Substitutions in a minibinder against a pyridoxamine 5'-phosphate oxidase family protein

The starting design is a 74-residue minibinder that lays two helices against a pyridoxamine 5'-phosphate oxidase family protein from Acidimicrobiales. All structures and binding outcomes here come from prediction, not measurement.

Target sequence, possibly a single domain: MDAMFVDNRTGIEIIERRECLALLAADDFGRIGILEGASPLILPVNYALDGEAIIFRSGEGSKLAAARRTAACFEIDGHDSARHEGWSVVARGRLEEVTPYEGPALERLAALPHPWADADRGHVLRMVIASVQGRRVRPRP

Starting design: SLAAIRAEKKSVLAQIHALVDKLIAIIKKAKKEGPTEEGEKLRAKYLKQVRKLAKKHKKLIEEEYEAEDEEAAQ

In silico complex, binder last:
């Protein structure tokens, strides 16, 4: 068990980067935050973690595909309502377009998780995780 | 031009998807009916074509970024 930092009296615990990446790897659905001009926009996406990068598809001409080369954030969360505990992971990086089916991914077409969306014909976007912040909120003892 | 680069990038991407559709069909047939020499040769041919187009698409992304930077500087 890695050391866990608890923020004073609020019951907020810091989730270290390694556990944040493990949480990201264990899920396949989240929210990408982008800017449309000056306005923030949050879009639900299915994703996969590839190393320390978030990979997802975007339809041609979508607002998400148009946000390439810009700063973005990505968020996942979970909760245990029986214990009144919640957690979140927010990753930040720059959104880039990448070539689909390059290298080992081409050899393993089924390696891309597809329990969700349809639009395999769209752009592949990638966000290398430049920073990540994880938080776990528990009721005060 | 930036418009020409974007049009070519879109065309190459569409070609990649079309070839991958063919690869998926070959893989599904091989799983259902077992592989054949003809099927394996065709799979290898399409994989090689996808690799070539993928390299071209990656280069086109780089060219697009360079052209965008040049326009922004003007």
């Amino acid at each position: 068990m890695d050391a866990m930092f608890v923020d004073n009296r609020t019951g907020i615990e810091i989730i270290e980067r390694r556990e944040c990446l493990a949480l990201l790897a264990a899920d396949d659905f989240g929210r990408i935050g982008i800017l449309e001009g000056a306005s923030p926009l949050i879009l639900p996406v299915n994703y996969a973690l590839d190393g320390e990068a978030i990979i997802f598809r975007s339809g041609e001409g979508s607002k998400l595909a148009a946000a390439r080369r810009t700063a973005a954030c990505f968020e996942i969360d979970g909760h245990d309502s029986a214990r009144h505990e919640g957690w979140s992971v927010v990753a930040r990086g720059r959104l880039e377009e990448v070539t689909p089916y390059e290298g080992p991914a081409l050899e393993r077409l089924a390696a891309l998780p597809h329990p969700w969306a349809d639009a395999d014909r769209g752009h592949v976007l990638r966000m290398v995780i430049a920073s990540v912040q994880g938080r776990r909120v528990r009721p005060r003892p | 031009s930036l418009a020409a680069i974007r049009a070519e990038k879109k065309s190459v991407l569409a070609q990649i998807h079309a070839l991958v559709d063919k690869l998926i069909a070959i893989i599904k047939k091989a799983k259902k009916e077992g592989p054949t020499e003809e099927g394996e040769k065709l799979r290898a041919k399409y994989l090689k074509q996808v690799r070539k187009l993928a390299k071209k698409h990656k280069k086109l992304i780089e060219e697009e970024y360079e052209a965008e930077d040049e326009e922004a500087a003007q």

The binder's helices flank the target loop around T99, P100 and Y101. Helix 1 covers target P100, Y101 and L109 and reaches R121. Helix 2 runs from target L106 past T99 to an acidic end that pairs with target R68 and R69. Each mutant is compared with the parent sequence, the best design up to that point.

1. Applied to the parent sequence, R6H+K9L is predicted to strongly disfavor binding. Both helix 1 residues sit near the like-charged target R68, and K9 forms a salt bridge with target E97. The mutant has no reliable pose. Losing that bridge may outweigh any relief of repulsion, though neither substitution is tested alone.

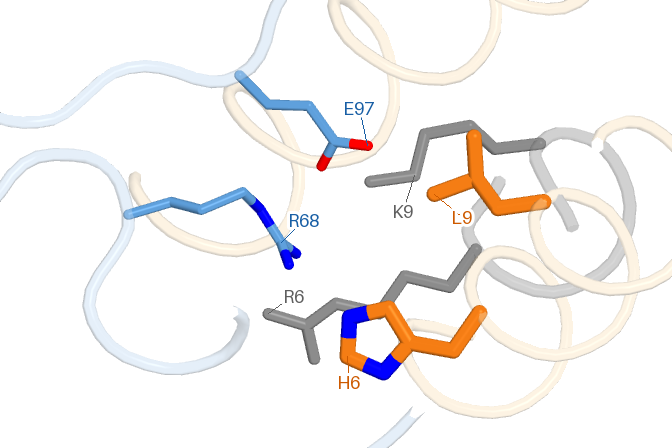
R6H+K9L near target R68 and E97, with old side chains gray, new ones orange and target residues blue. Each close-up shows one of several predicted models, with close polar atoms joined by dashes; a bond that most other predictions lack is treated as absent in the text.

2. Under K9H+V20L, predicted binding is worse. H9 trades the salt bridge to target E97 for a hydrogen bond. In mid-helix 1, V20 nestles against target Y101 and L109, whereas L20 only grazes P100 and L106. Salt bridges to target E60 and E107 also disappear, so the larger leucine may fit poorly.

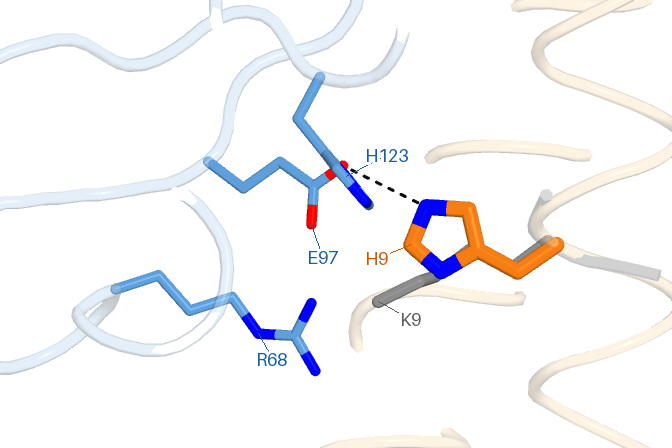
K9H with target R68, E97 and H123, the old binder overlaid on the new pose.

3. In this model, H57G appears to leave the binder worse at binding the target. On helix 2, H57 both hydrogen-bonds to and rests against target T99. Glycine, with no side chain, hardly reaches it. The binder shifts and loses its salt bridges to target E102 and E107, suggesting that histidine helps position the helix.

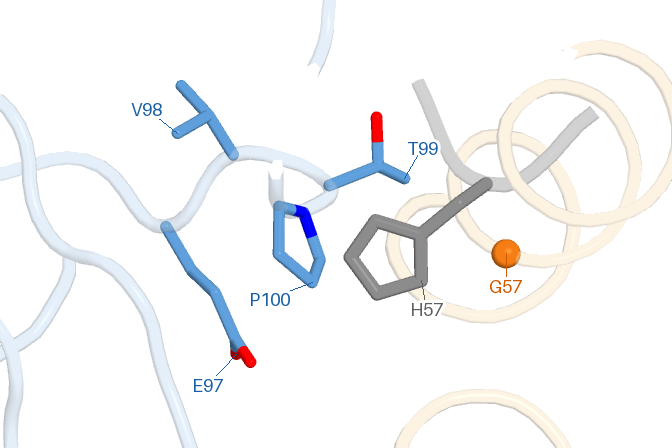
H57G beside target E97, V98, T99 and P100.

4. The L23M+H57Q mutant is predicted to be a much weaker binder than the parent sequence. On helix 1, L23 skims target L106 and L109, while M23 makes no lasting contact. Q57 still lies against target T99 but lacks the hydrogen bond. The pose moves, and binder V20 and V50 lose contact with target L109 and L106 respectively. Either substitution could be responsible.

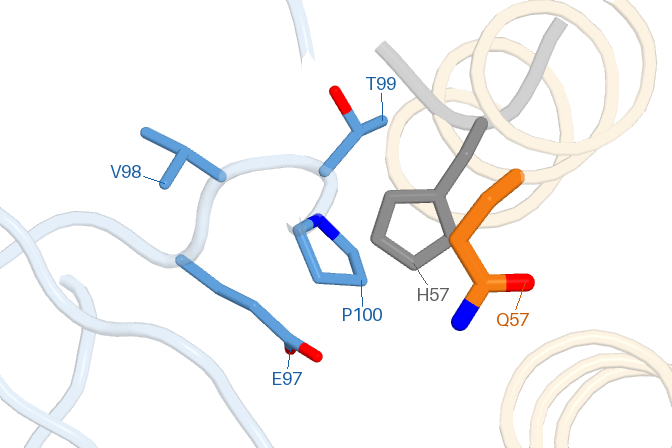
H57Q beside target E97, V98, T99 and P100.

5. Applied to the parent sequence, K58N disfavors binding in the prediction. The long helix 2 lysine forms a salt bridge with target E102. The shorter, neutral asparagine contacts target T99 instead. The binder shifts, with helix 1 losing packing on target P100, Y101 and L109, so the charge pair may help hold the whole pose.

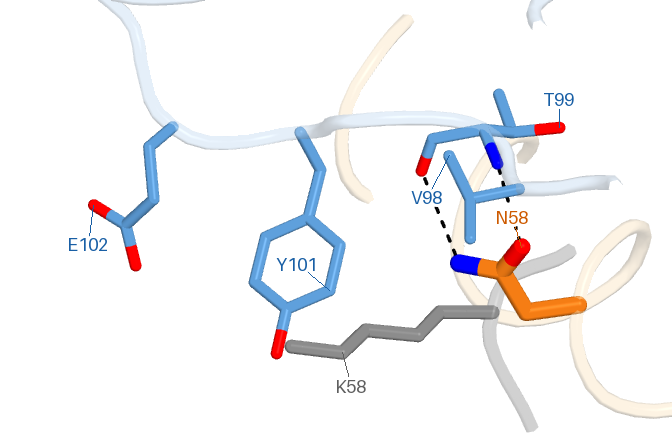
K58N with target V98, T99, Y101 and E102.

6. Under A54Q, predicted binding is better. On helix 2, alanine scarcely reaches target T99. Glutamine lies against it and hydrogen-bonds to the backbone of target P100 and Y101. Binder H17 also gains contact with Y101, although V20 loses target L109. A longer polar side chain seems to suit the loop's available backbone groups. A54Q joins the parent sequence.

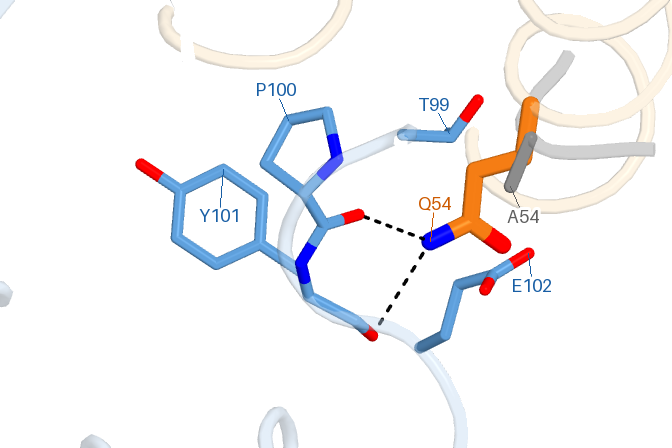
A54Q beside target T99, P100, Y101 and E102.

7. In this model, I27E appears to leave the binder no better or worse at binding. In the current parent sequence, this helix 1 isoleucine rests on target A110, and glutamate does likewise. Its carbon stem may be enough for that contact. I27 is retained.

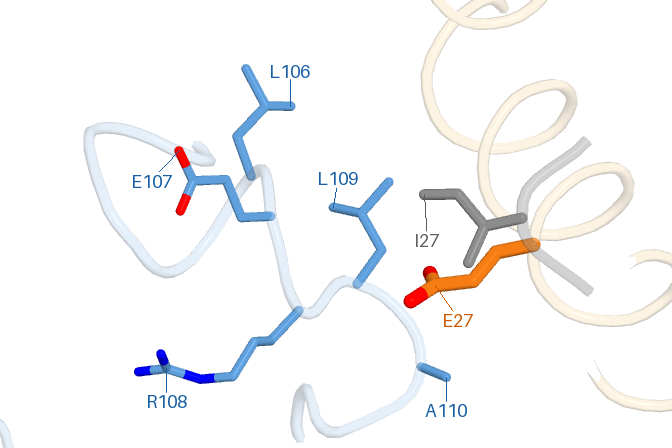
I27E beside target residues L106 through A110.

8. Built from the parent sequence, Y65E+D69F is predicted to be a much weaker binder. Near the end of helix 2, Y65 lies against target R69 and hydrogen-bonds to E96, while binder D69 forms a salt bridge with target R69. The mutant finds no dependable pose. Plausibly, glutamate is repelled by E96 and phenylalanine cannot replace the charge pair.

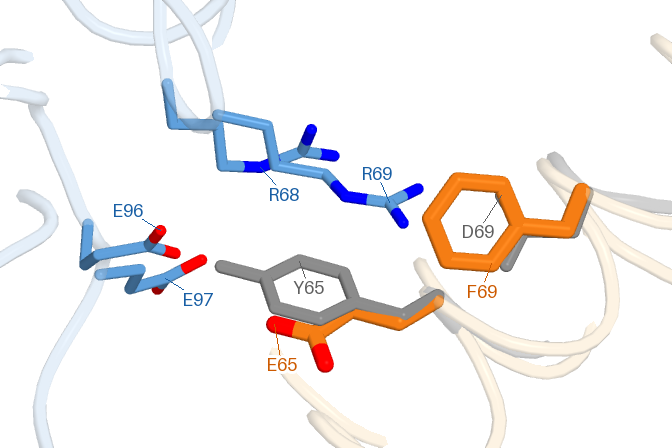
Y65E+D69F overlaid on the parent pose, with target R68, R69, E96 and E97.

9. Applied to the parent sequence, Q54A+H57D is expected to strongly disfavor binding. Restoring alanine removes the hydrogen bonds to the target loop's backbone, and binder H17 loses target Y101. D57 keeps histidine's hydrogen bond and packing with target T99. Undoing A54Q probably explains part of the drop, and an acid near target E97 may add to it.

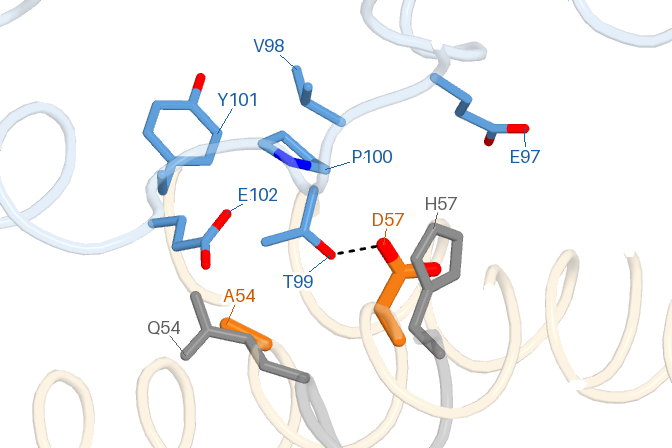
Q54A+H57D along target residues E97 through E102.

10. Under R43I+Y65F, predicted binding is worse. On helix 2, R43 forms a salt bridge with target E107, whereas isoleucine has no consistent partner. F65 keeps the ring against target R69 but has no hydroxyl to offer E96. Both substitutions remove a polar interaction, and their costs cannot be separated.

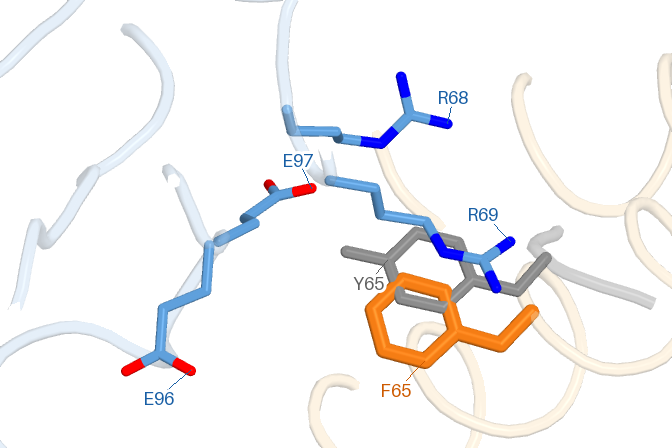
Y65F with target R68, R69, E96 and E97.

11. In this model, H17Y+L47N appears to leave the binder better at binding. On helix 1, H17 contacts target Y101 and R121. Tyrosine gives up the hydrogen bond to Y101 but keeps that packing, adds target P100 and hydrogen-bonds to the G122 backbone. On helix 2, N47 largely relinquishes leucine's contact with target L106. Binder V20, L23 and I27 now meet target L109, while I16 leaves Y101. The larger ring is a plausible source of the gain, but it is not isolated. Both substitutions join the parent sequence.

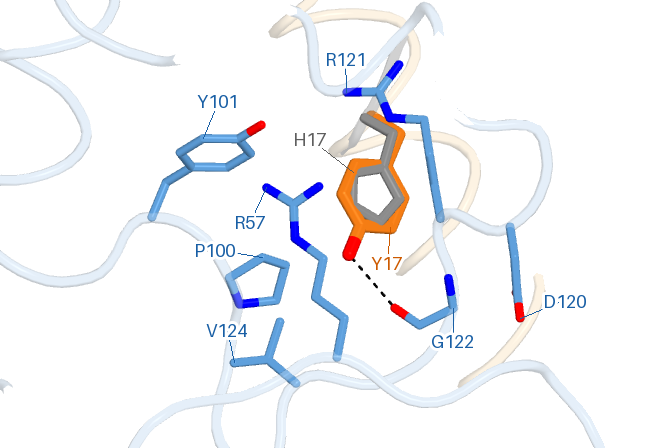
H17Y among target P100, Y101, R121, G122 and nearby residues.

12. Made from this new parent sequence, H57Q+E68Q is predicted to be a much weaker binder. H57 holds target T99, and binder E68, near the end of helix 2, forms salt bridges with target R68 and R69. No trustworthy pose emerges. Neutral Q68 cannot pair charges, and Q57 may again lack the T99 hydrogen bond.

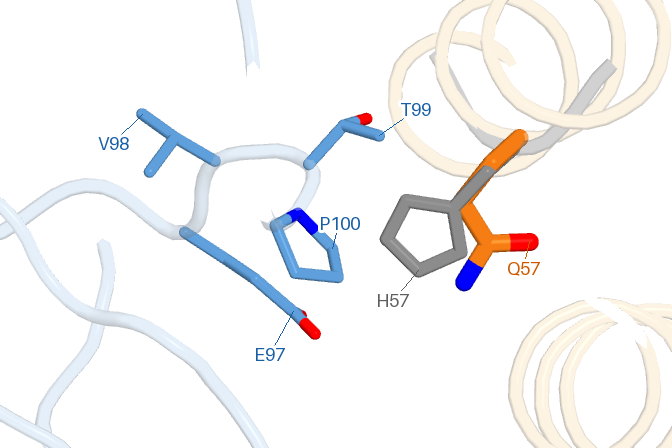
H57Q overlaid on the parent pose, beside target E97 through P100.

13. Applied to the parent sequence, R43Q+I61Y strongly disfavors binding in the prediction. R43 now only brushes target E107, while I61, further along helix 2, fits against target E97 and V98. The mutant's placement is uncertain. With R43 making so little contact, crowding by the bulky tyrosine is the likelier cause, though unproven.

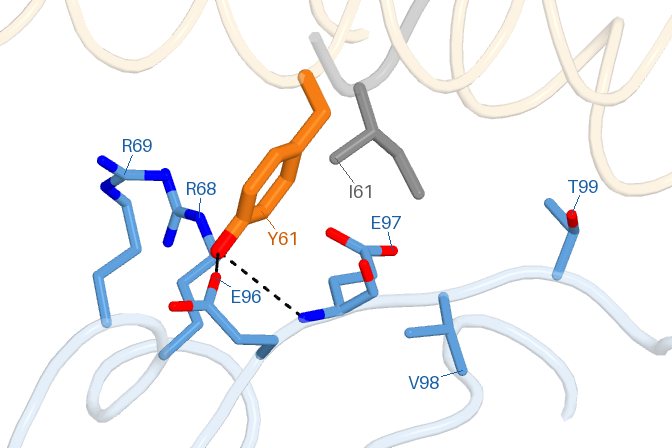
I61Y with target R68, R69 and E96 through T99.

14. Under I27M, predicted binding is essentially unaffected. Isoleucine touches target L109 and A110. Methionine keeps L109 alone, and binder K58 gains packing against target E102. As with glutamate, this position seems tolerant, and I27 stays.

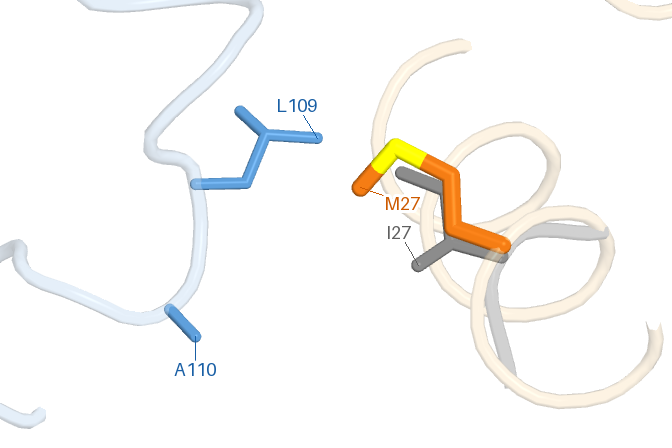
I27M beside target L109 and A110.

15. In this model, I16Q+I24Y appears to leave the binder far worse at binding. Both sit on helix 1. Position 16 only skims target T99 and P100 with either residue. I24 rests on target L109, but tyrosine merely grazes E107, and binder V20, L23 and I27 lose L109 too. The ring may be too large for this hydrophobic cluster, although I16Q could also contribute.

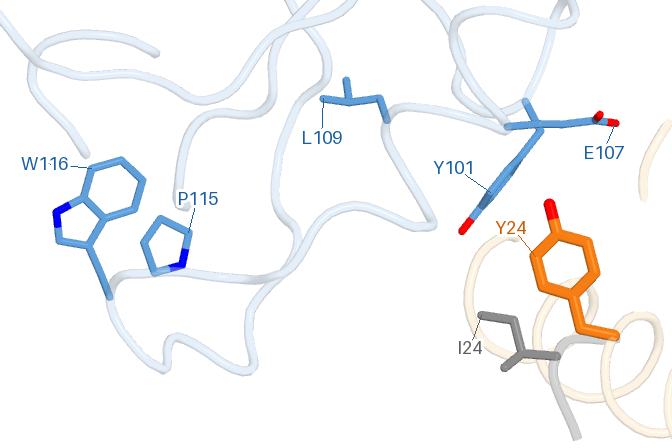
I24Y with target Y101, E107, L109, P115 and W116.

16. The K58Y+E68S mutant is predicted to bind much more weakly than the parent sequence. On helix 2, K58 pairs with target E102, and binder E68 with target R68 and R69. Neither replacement is charged, and the model cannot place the mutant reliably, consistent with these salt bridges anchoring the helix.

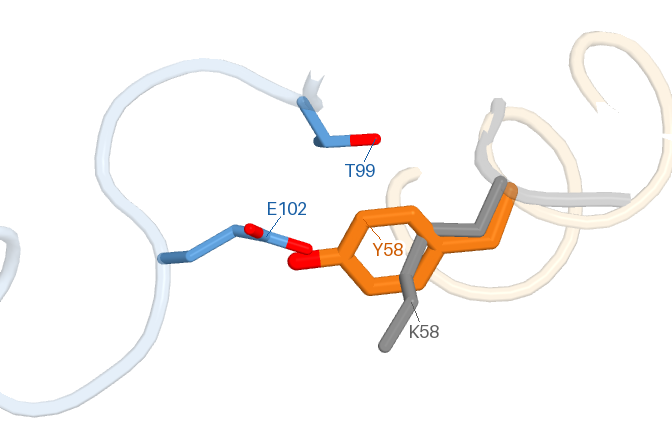
K58Y overlaid on the parent pose, with target T99 and E102.

17. Applied to the parent sequence, K9S+Y17M is expected to strongly disfavor binding. Serine lacks the charge and reach of K9 toward target E97. Methionine lacks the ring that lies against target P100, Y101 and R121, and the hydroxyl available to G122. No dependable pose results, and either loss on helix 1 could explain it.

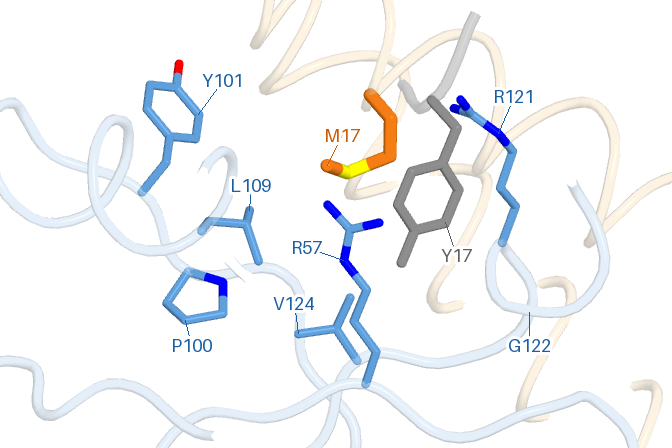
Y17M among target P100, Y101, R121, G122 and nearby residues.

The best design overall is mutant 11, carrying H17Y+L47N+A54Q. It is predicted to bind far better than the starting design, with a confidently modelled interface.

Final design: SLAAIRAEKKSVLAQIYALVDKLIAIIKKAKKEGPTEEGEKLRAKYNKQVRKLQKKHKKLIEEEYEAEDEEAAQ

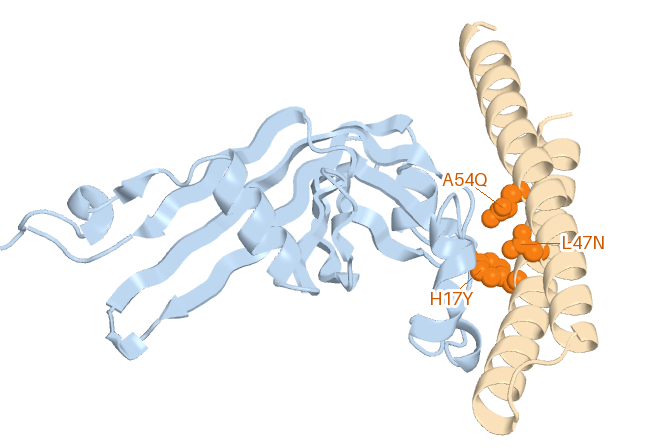
The final complex, with the target pale blue, the binder pale orange and side chains that differ from the start as orange spheres.

The predictions favor a binder that grips the target's T99 to E102 loop from both sides. Helix 2 wants glutamine at 54 for the loop backbone, histidine at 57 for T99 and lysine at 58 for E102, the positions with the clearest evidence from single substitutions. On helix 1, the favored design has tyrosine at 17, spanning target P100, Y101 and R121, and aliphatic residues at 20, 23 and 24 around L109. Position 27 accepts glutamate or methionine, and leucine at 47 appears dispensable alongside Y17.

Paired substitutions suggest, less directly, keeping binder K9 for target E97, a compact hydrophobic residue at 61 against E97 and V98, tyrosine at 65 for E96 and R69, and acids at 68 and 69 for the target's arginines. The predictions weigh against removing these charge pairs, replacing H57, or adding bulk at 20, 24 or 61.